The target is a ParA family protein from Acetobacteraceae: MSVATVDFDTQRTLTKWISRRENNGIDVPGIENYIADPDNEEAARDVLKIDDVDIVFVDTPPSIDHYPGTMKLLAQNVDLVLVPTKVGISDTESAEQLLEVLASWNVPTLAVINLVKISAKRPLKKAKQRIVGLAELSAVDIPDYTDFLVADEAGLGATEVSKCNGADAIAAFWADVKRIINRKTGRGV

The starting design is a 65-residue minibinder: MSPAEERRAARRRPEPPLFIVAFSWLIRLLLGDALTRYVSRAERRQRMADREEVFPGLRASPAFR

A model of the two together, with the target as the first chain:
């Protein structure tokens, strides 16, 4: 599949990661990355006109409050919004609030629990119960593994790092994303 | 129609792209699985320049240069 990425986040974390990827000396596929200003709604409209790739990933600011026009325009016109949350109550409350807004806009969503520690069974169960009442939740939890930090420093995805702990969870999550898009939209990946 | 738009139109797929909004850290972890097609640096540079010319709200990131 061919992929384009658009970095709307003023911190440019995705664009910085792309720079590390281009400079790491590792033979991995290059990424067609763009920068767009989140205060420019015409940029959001231009993103939605991209038509010569298989997938566009849109990196947004973590909050809709700063740029509500741009965020609503993107959310209402994309195939899926991924909503990650940690297990802590403040994290799940923030995710619930976002999911409620997205539901009110009829936006397809998929929630996922991340930074899961193997010993955190009870907090994990509680977080899942809160989220499932509001939105579809991935069956795959993303673990809290340091190898993800190693991948990030190298500008690599989890499955691009040899012997990366948790790479199987990332691959399973991506498979879940594709299955859910097909079910919600009838579109294959 | 400009040459950039003509080249872009020739690459257009039968179905529109899938658009996925996510936080950057999630995108960064997933890209290894989503990227299944190698595109040469020269072709990638041309595709990005064409889109930037047609879609002024998008700026190609300098890291690909």
């Amino acid at each position: 599949m061919s992929v384009a990425t658009v970095d709307f986040d003023t911190q440019r974390t995705l664009t910085k990661w792309i720079s590390r990827r281009e400079n790491n000396g590792i033979d991995v596929p290059g990424i067609e990355n763009y920068i767009a200003d989140p205060d420019n709604e015409e940029a959001a409209r231009d993103v939605l006109k991209i038509d010569d790739v298989d997938i566009v990933f849109v990196d947004t600011p973590p909050s809709i409050d700063h740029y509500p026009g741009t965020m609503k325009l993107l959310a209402q016109n994309v195939d899926l919004v991924l909503v990650p949350t940690k297990v802590g109550i403040s994290d799940t409350e923030s995710a619930e609030q976002l999911l409620e807004v997205l539901a009110s806009w009829n936006v397809p969503t998929l929630a996922v629990i991340n930074l899961v520690k193997i010993s955190a069974k009870r907090p994990l169960k509680k977080a899942k119960q809160r989220i499932v009442g509001l939105a579809e939740l991935s069956a795959v939890d993303i673990p809290d593994y340091t190898d993800f930090l190693v991948a990030d420093e190298a500008g690599l995805g989890a499955t691009e790092v040899s012997k990366c702990n948790g790479a199987d969870a990332i691959a399973a999550f991506w498979a879940d994303v594709k299955r859910i898009i097909n079910r919600k939209t009838g579109r294959g990946v | 129609m400009s040459p950039a738009e003509e080249r872009r139109a020739a690459r257009r797929r039968p179905e529109p792209p899938l658009f996925i909004v996510a936080f950057s850290w999630l995108i960064r972890l997933l890209l290894g699985d989503a990227l299944t097609r190698y595109v040469s640096r020269a072709e990638r540079r041309q595709r990005m320049a064409d889109r930037e010319e047609v879609f002024p709200g998008l700026r190609a990131s300098p890291a690909f240069r």

The site centers on the target's beta sheet. Binder residues 18 to 22 form a strand between the target strands carrying Val56 and Leu80. The binder's next helix lies against target Trp17, Phe57, Phe173 and Trp174, while outlying binder arginines meet target Glu22, Glu32, Asp51 and Asp52. All structures, gains, losses and neutral effects here are computed, not measured. Each variant is compared with its parent, the best design so far.

We begin with arginine 28 to proline. This helical arginine touches target Leu14 and Trp17 and pairs with Asp152, but sits near the target's like-charged Arg20. The substitution is predicted to be harmless, and without a gain the parent stays. Proline keeps the nonpolar contacts but loses the salt bridge, and a neighboring backbone hydrogen bond goes too. Relief of repulsion may offset these losses.

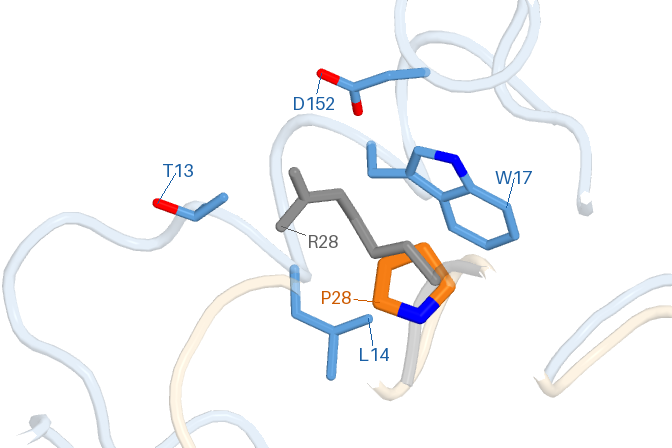
Arginine 28 (gray) to proline (orange), with target Leu14, Trp17 and Asp152 in blue. Throughout, dashed lines are the polar contacts of just the one model drawn; the text goes by what most predictions agree on, which may be fewer bonds.

The next variant combines arginine 12 to glutamine, leucine 18 to isoleucine and tyrosine 38 to isoleucine. The original residues meet target Asp51, Ile181 and Pro29, respectively. No real change is predicted, so the parent stands. Glutamine hydrogen-bonds to Asp51, binder Ile18 preserves the strand pairing, and binder Ile38 only grazes Pro29.

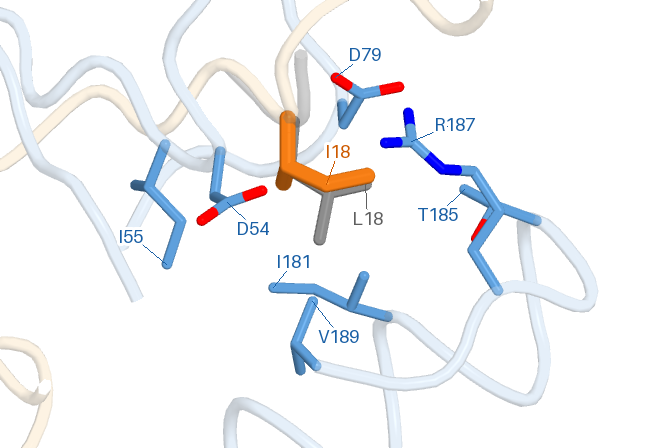
Leucine 18 to isoleucine, near target Asp79, Ile181, Arg187 and Val189.

Leucine 35 to alanine alters a loop residue resting on target Val3 and Ile31. This is predicted to be very helpful, and the variant becomes the parent. Alanine touches the same partners, while binder Arg37 and Tyr38 gain contacts with target Ser2 and Asp27. The smaller side chain probably lets the loop settle against the target.

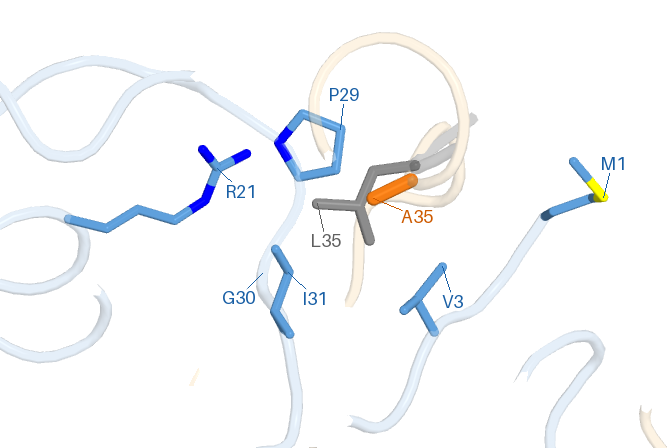
Leucine 35 to alanine, near target Val3, Pro29 and Ile31.

Phenylalanine 23 to proline, just past the binder's strand, replaces a ring lying against target Pro62 and Pro84. The predicted effect is neutral, and the parent is kept. Proline touches only Pro84, suggesting that the contact with Pro62 is dispensable.

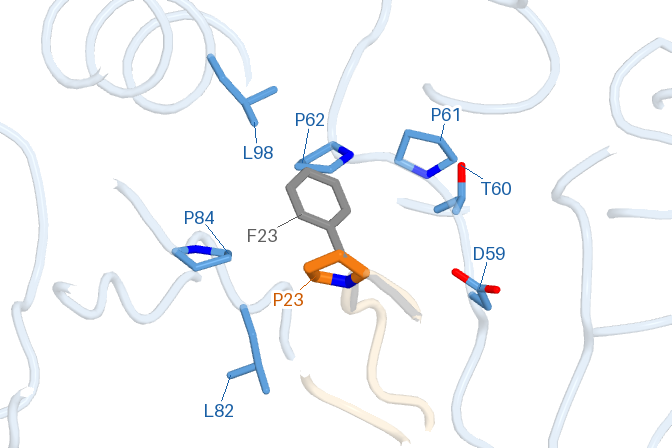
Phenylalanine 23 to proline, near target Pro62 and Pro84.

Now take phenylalanine 19 to arginine, isoleucine 27 to leucine and phenylalanine 64 to serine together. On the target, the first touches Val47, Leu48, Val56 and Val78, the second Phe57 and Asp59, and the third Ile18 and Glu22. The set is predicted to be harmless but is not adopted. Leucine keeps isoleucine's partners. Arginine hydrogen-bonds to the target backbone at Leu48 and Ile50, and serine at Asn33, perhaps compensating for lost aromatic packing.

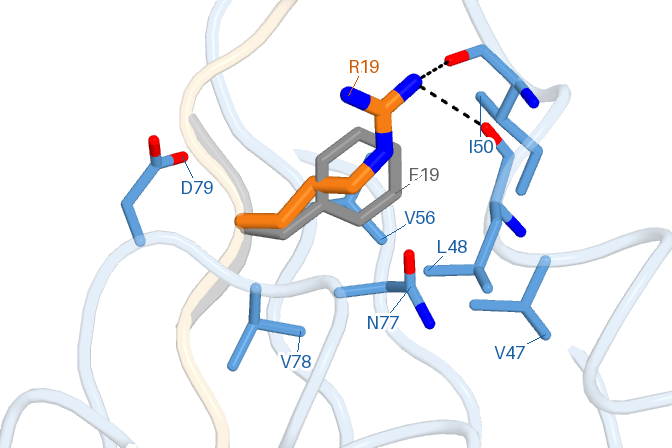
Phenylalanine 19 to arginine, near target Leu48, Ile50 and Val78.

Another variant joins glutamate 15 to histidine, phenylalanine 23 to proline and arginine 51 to asparagine. The glutamate has no stable partner, and the phenylalanine touches target Pro62 and Pro84. The arginine, in the third helix, forms salt bridges with target Glu32 and Asp52 and contacts Tyr34 and Ile50. The combination is predicted to be helpful, and all three substitutions enter the parent. Histidine just brushes target Arg187, proline keeps Pro84, and asparagine hydrogen-bonds to Tyr34 and Asp52. A compact polar residue may suit position 51, although this variant alone cannot assign credit.

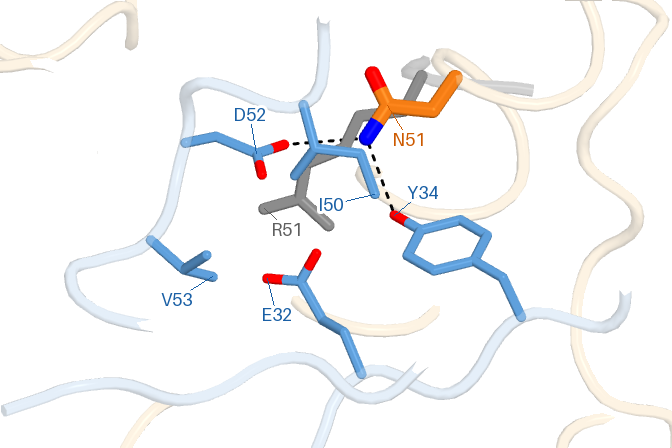
Arginine 51 to asparagine, near target Glu32, Tyr34 and Asp52.

Consider valine 21 to tyrosine, leucine 30 to glycine and glycine 57 to threonine. The valine contacts target Val78 and Val81, the leucine meets target Phe173 and Trp174, and the glycine backbone bonds to target Asp46. Together they are predicted to be harmful and are dropped. Tyrosine reaches further, to target Met71 and Leu74, and threonine adds contacts, but binder Gly30 hardly meets the target. Lost helix packing or crowding by tyrosine could be responsible.

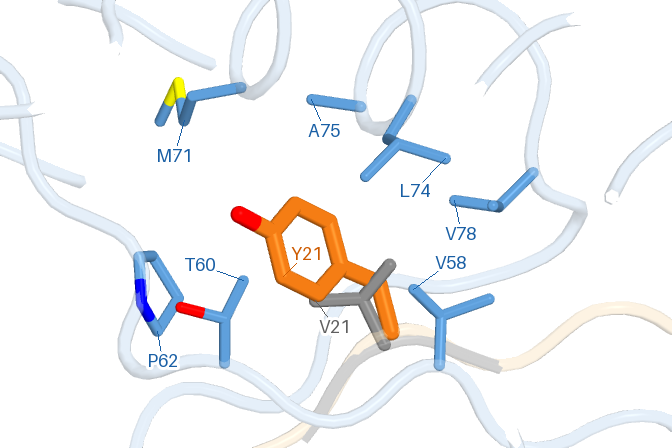
Valine 21 to tyrosine, near target Met71, Leu74 and Val78.

Tyrosine 38 to arginine changes a residue lying along the target loop from Asp27 to Pro29. Predictions show little difference, leaving the parent in place. Arginine follows the same loop and adds a salt bridge to Asp27, which may be worth little in competition with water.

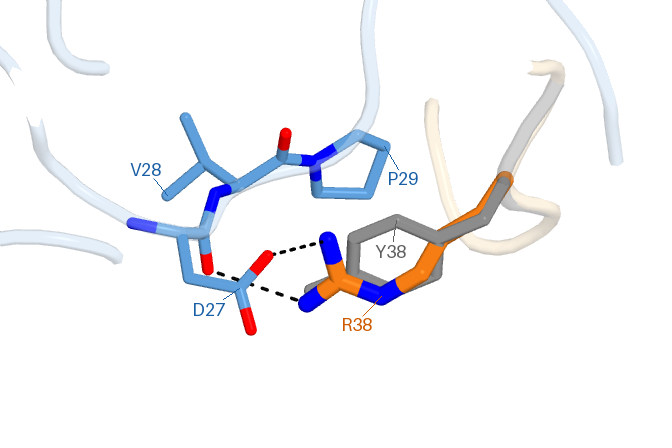
Tyrosine 38 to arginine, near target Asp27, Val28 and Pro29.

Phenylalanine 19 to arginine and tyrosine 38 to arginine return alongside aspartate 33 to glutamate. The aromatic residues have the partners described above, and the helical aspartate touches target Thr159, Ala171 and Trp174. This variant is predicted to be harmless, and the parent remains. Glutamate keeps those partners, and binder Arg38 again pairs with target Asp27. Binder Arg19 retains target Leu48 and Val78, its long aliphatic stem probably standing in for part of the ring.

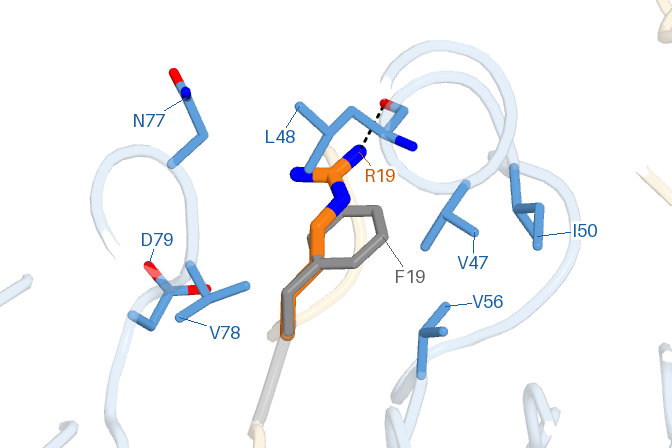
Phenylalanine 19 to arginine, near target Leu48, Val78 and Asp79.

Leucine 18 to arginine changes a strand residue nestled against target Ile181, Arg187 and Val189. The prediction is neutral, so leucine stays. Arginine keeps Ile181, hydrogen-bonds to target Thr185 and preserves the backbone pairing. As with isoleucine, that pairing seems to matter more than the side chain.

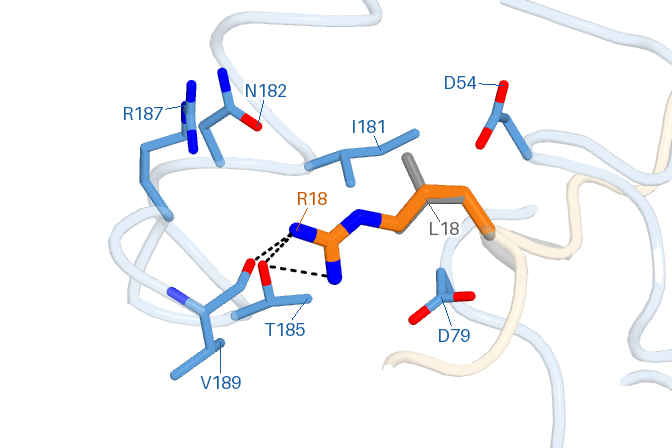
Leucine 18 to arginine, near target Ile181, Thr185 and Arg187.

Arginine 37 to proline replaces a loop residue that touches target Met1 and Ser2 and bonds to the Met1 backbone. It is predicted to be harmless and is not carried forward. Proline meets target Pro29 instead, and binder Tyr38 finds target Ser2 and Glu32. The loop apparently trades one set of contacts for another.

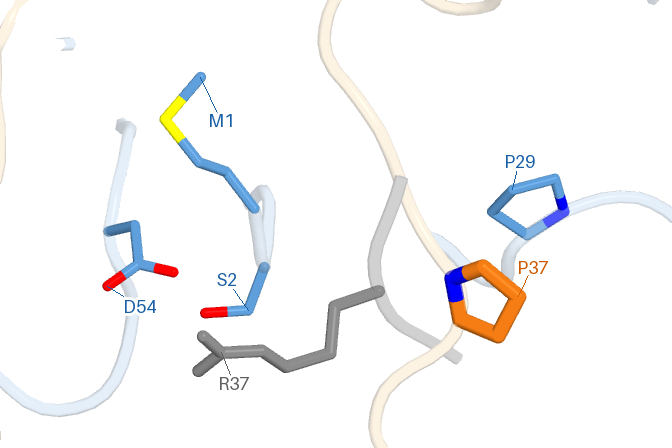
Arginine 37 to proline, near target Met1, Ser2 and Pro29.

Leucine 58 to valine shortens a loop side chain contacting target Tyr34, Asp46, Val47 and Ile50. No appreciable effect is predicted, and the parent holds. Valine loses only Ile50, so a smaller hydrophobic residue appears sufficient.

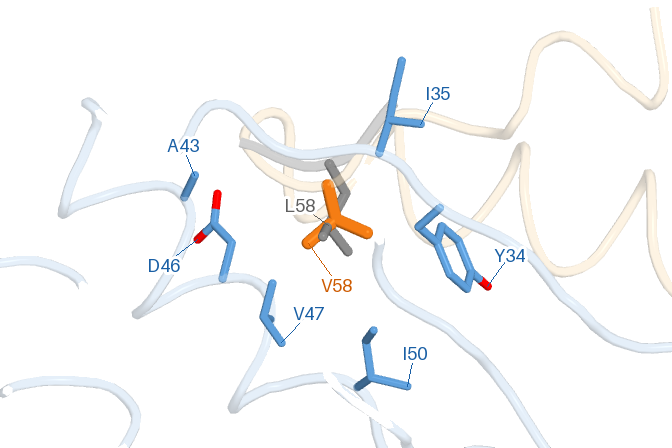
Leucine 58 to valine, near target Tyr34, Val47 and Ile50.

Alanine 60 to leucine enlarges a loop residue that skims target Asn33 and Tyr34. The change is predicted to be harmless, and alanine is retained. Leucine makes equally slight contact, probably leaving its extra bulk unused.

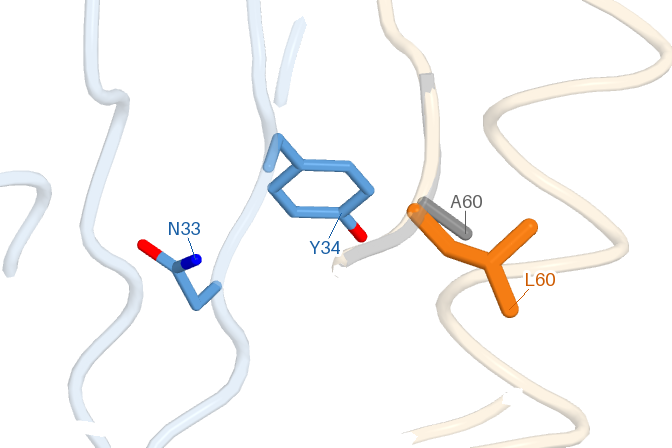
Alanine 60 to leucine, near target Asn33 and Tyr34.

Serine 24 to threonine affects the start of the second helix, where the backbone bonds to target Asp59. The predicted result matches the parent, which is kept. Threonine preserves the bond and leans on target Thr13 and Asp59, apparently adding too little surface to matter.

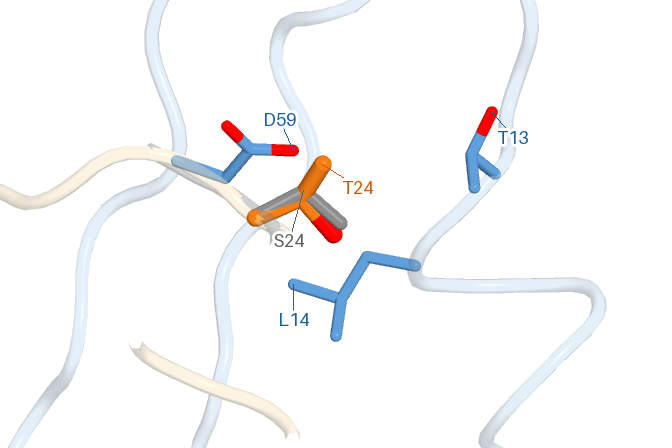
Serine 24 to threonine, near target Thr13 and Asp59.

Asparagine 51 to arginine reverses an earlier substitution, replacing the amide bonded to target Tyr34 and Asp52. The reversal is predicted to be harmful, so asparagine stays. Arginine regains salt bridges to target Glu32 and Asp52, but binder Arg11 loses packing against Asp52, and binder Arg13 loses its backbone bond to target Asp51. This isolates a benefit of asparagine, perhaps because another arginine crowds an acidic patch already served by several.

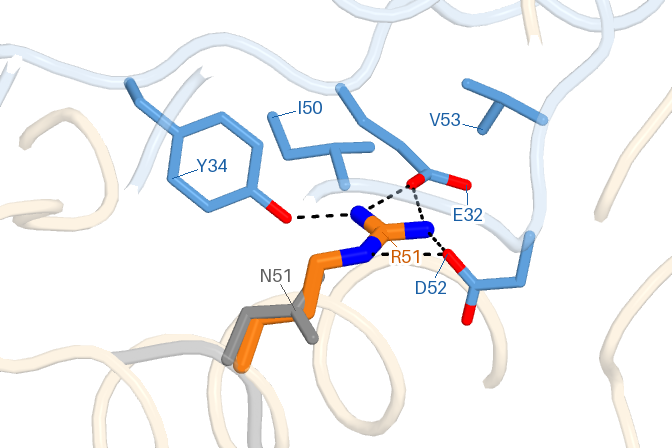
Asparagine 51 to arginine, near target Glu32, Tyr34 and Asp52.

Next come leucine 26 to isoleucine, alanine 35 to glutamate and valine 39 to proline. The leucine sits against target Leu82 and Phe173, the alanine touches target Val3, and the valine grazes target Ser2. Predicted to be harmful, the trio is set aside. Isoleucine exchanges its predecessor's partners for target Pro84, glutamate lies against target Ser2, Val3 and Pro29, and proline makes little contact. Disturbed helix packing or charge on a nonpolar patch may explain the loss.

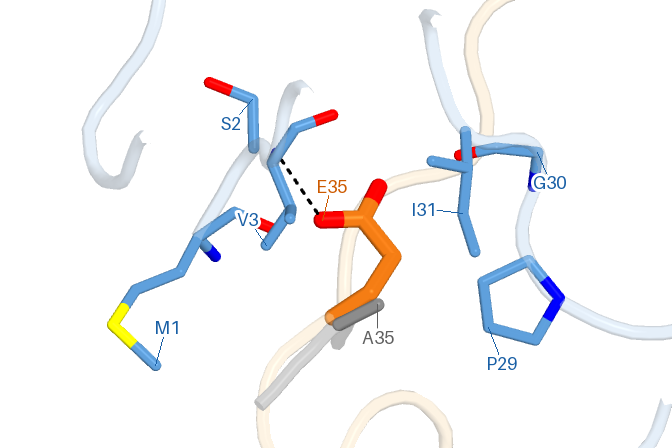
Alanine 35 to glutamate, near target Ser2, Val3 and Pro29.

A further variant carries proline 17 to leucine, arginine 44 to lysine and leucine 58 to arginine. The proline fits among target Ile50, Asp51, Val53, Ile55 and Val56, the arginine pairs with target Glu22, and the leucine covers the patch around target Tyr34 and Val47. This is predicted to be very harmful, and the parent is retained. Binder Leu17 loses target Ile50, Ile55 and Val56, while lysine keeps the salt bridge. Binder Arg58 pairs with target Asp46 but leaves Tyr34 and Val47. Lost hydrophobic packing is a likely cause, though no single substitution can be blamed.

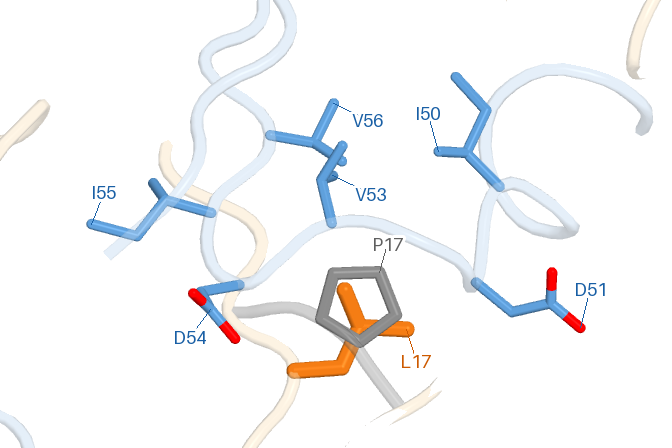
Proline 17 to leucine, near target Ile50, Val53, Ile55 and Val56.

The best design, predicted to be far better than the start, carries glutamate 15 to histidine, phenylalanine 23 to proline, leucine 35 to alanine and arginine 51 to asparagine: MSPAEERRAARRRPHPPLFIVAPSWLIRLLLGDAATRYVSRAERRQRMADNEEVFPGLRASPAFR

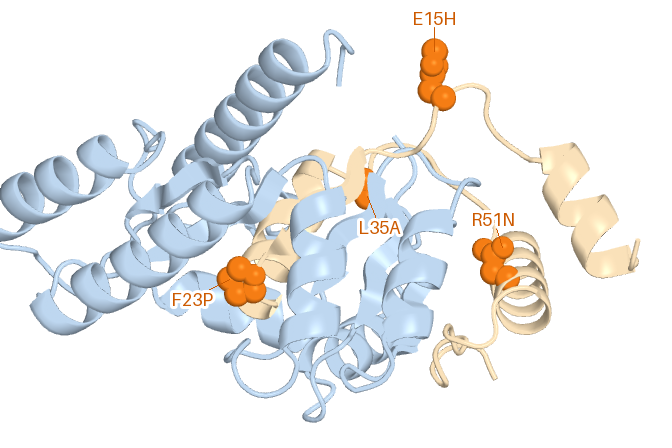
The final complex, with the target pale blue, the binder pale orange and side chains that differ from the start as orange spheres.

For this target, the predictions favor a binder that completes the sheet with residues 18 to 22 and covers the adjoining nonpolar surface with hydrophobic residues such as its Ile20, Leu26, Leu30 and Leu31. The clearest preferences are a small side chain at binder position 35, beside target Val3, and asparagine over arginine at 51, facing target Tyr34 and Asp52. Binder positions 18, 19, 23, 28, 37 and 38 tolerate quite different chemistry.

Less certainly, because the evidence comes from combined substitutions, the predictions favor keeping binder Pro17, Val21, Leu26 and Leu30, with a hydrophobic residue at 58. They argue against charge at 35 or 58, and against giving up snug nonpolar packing for an extra salt bridge.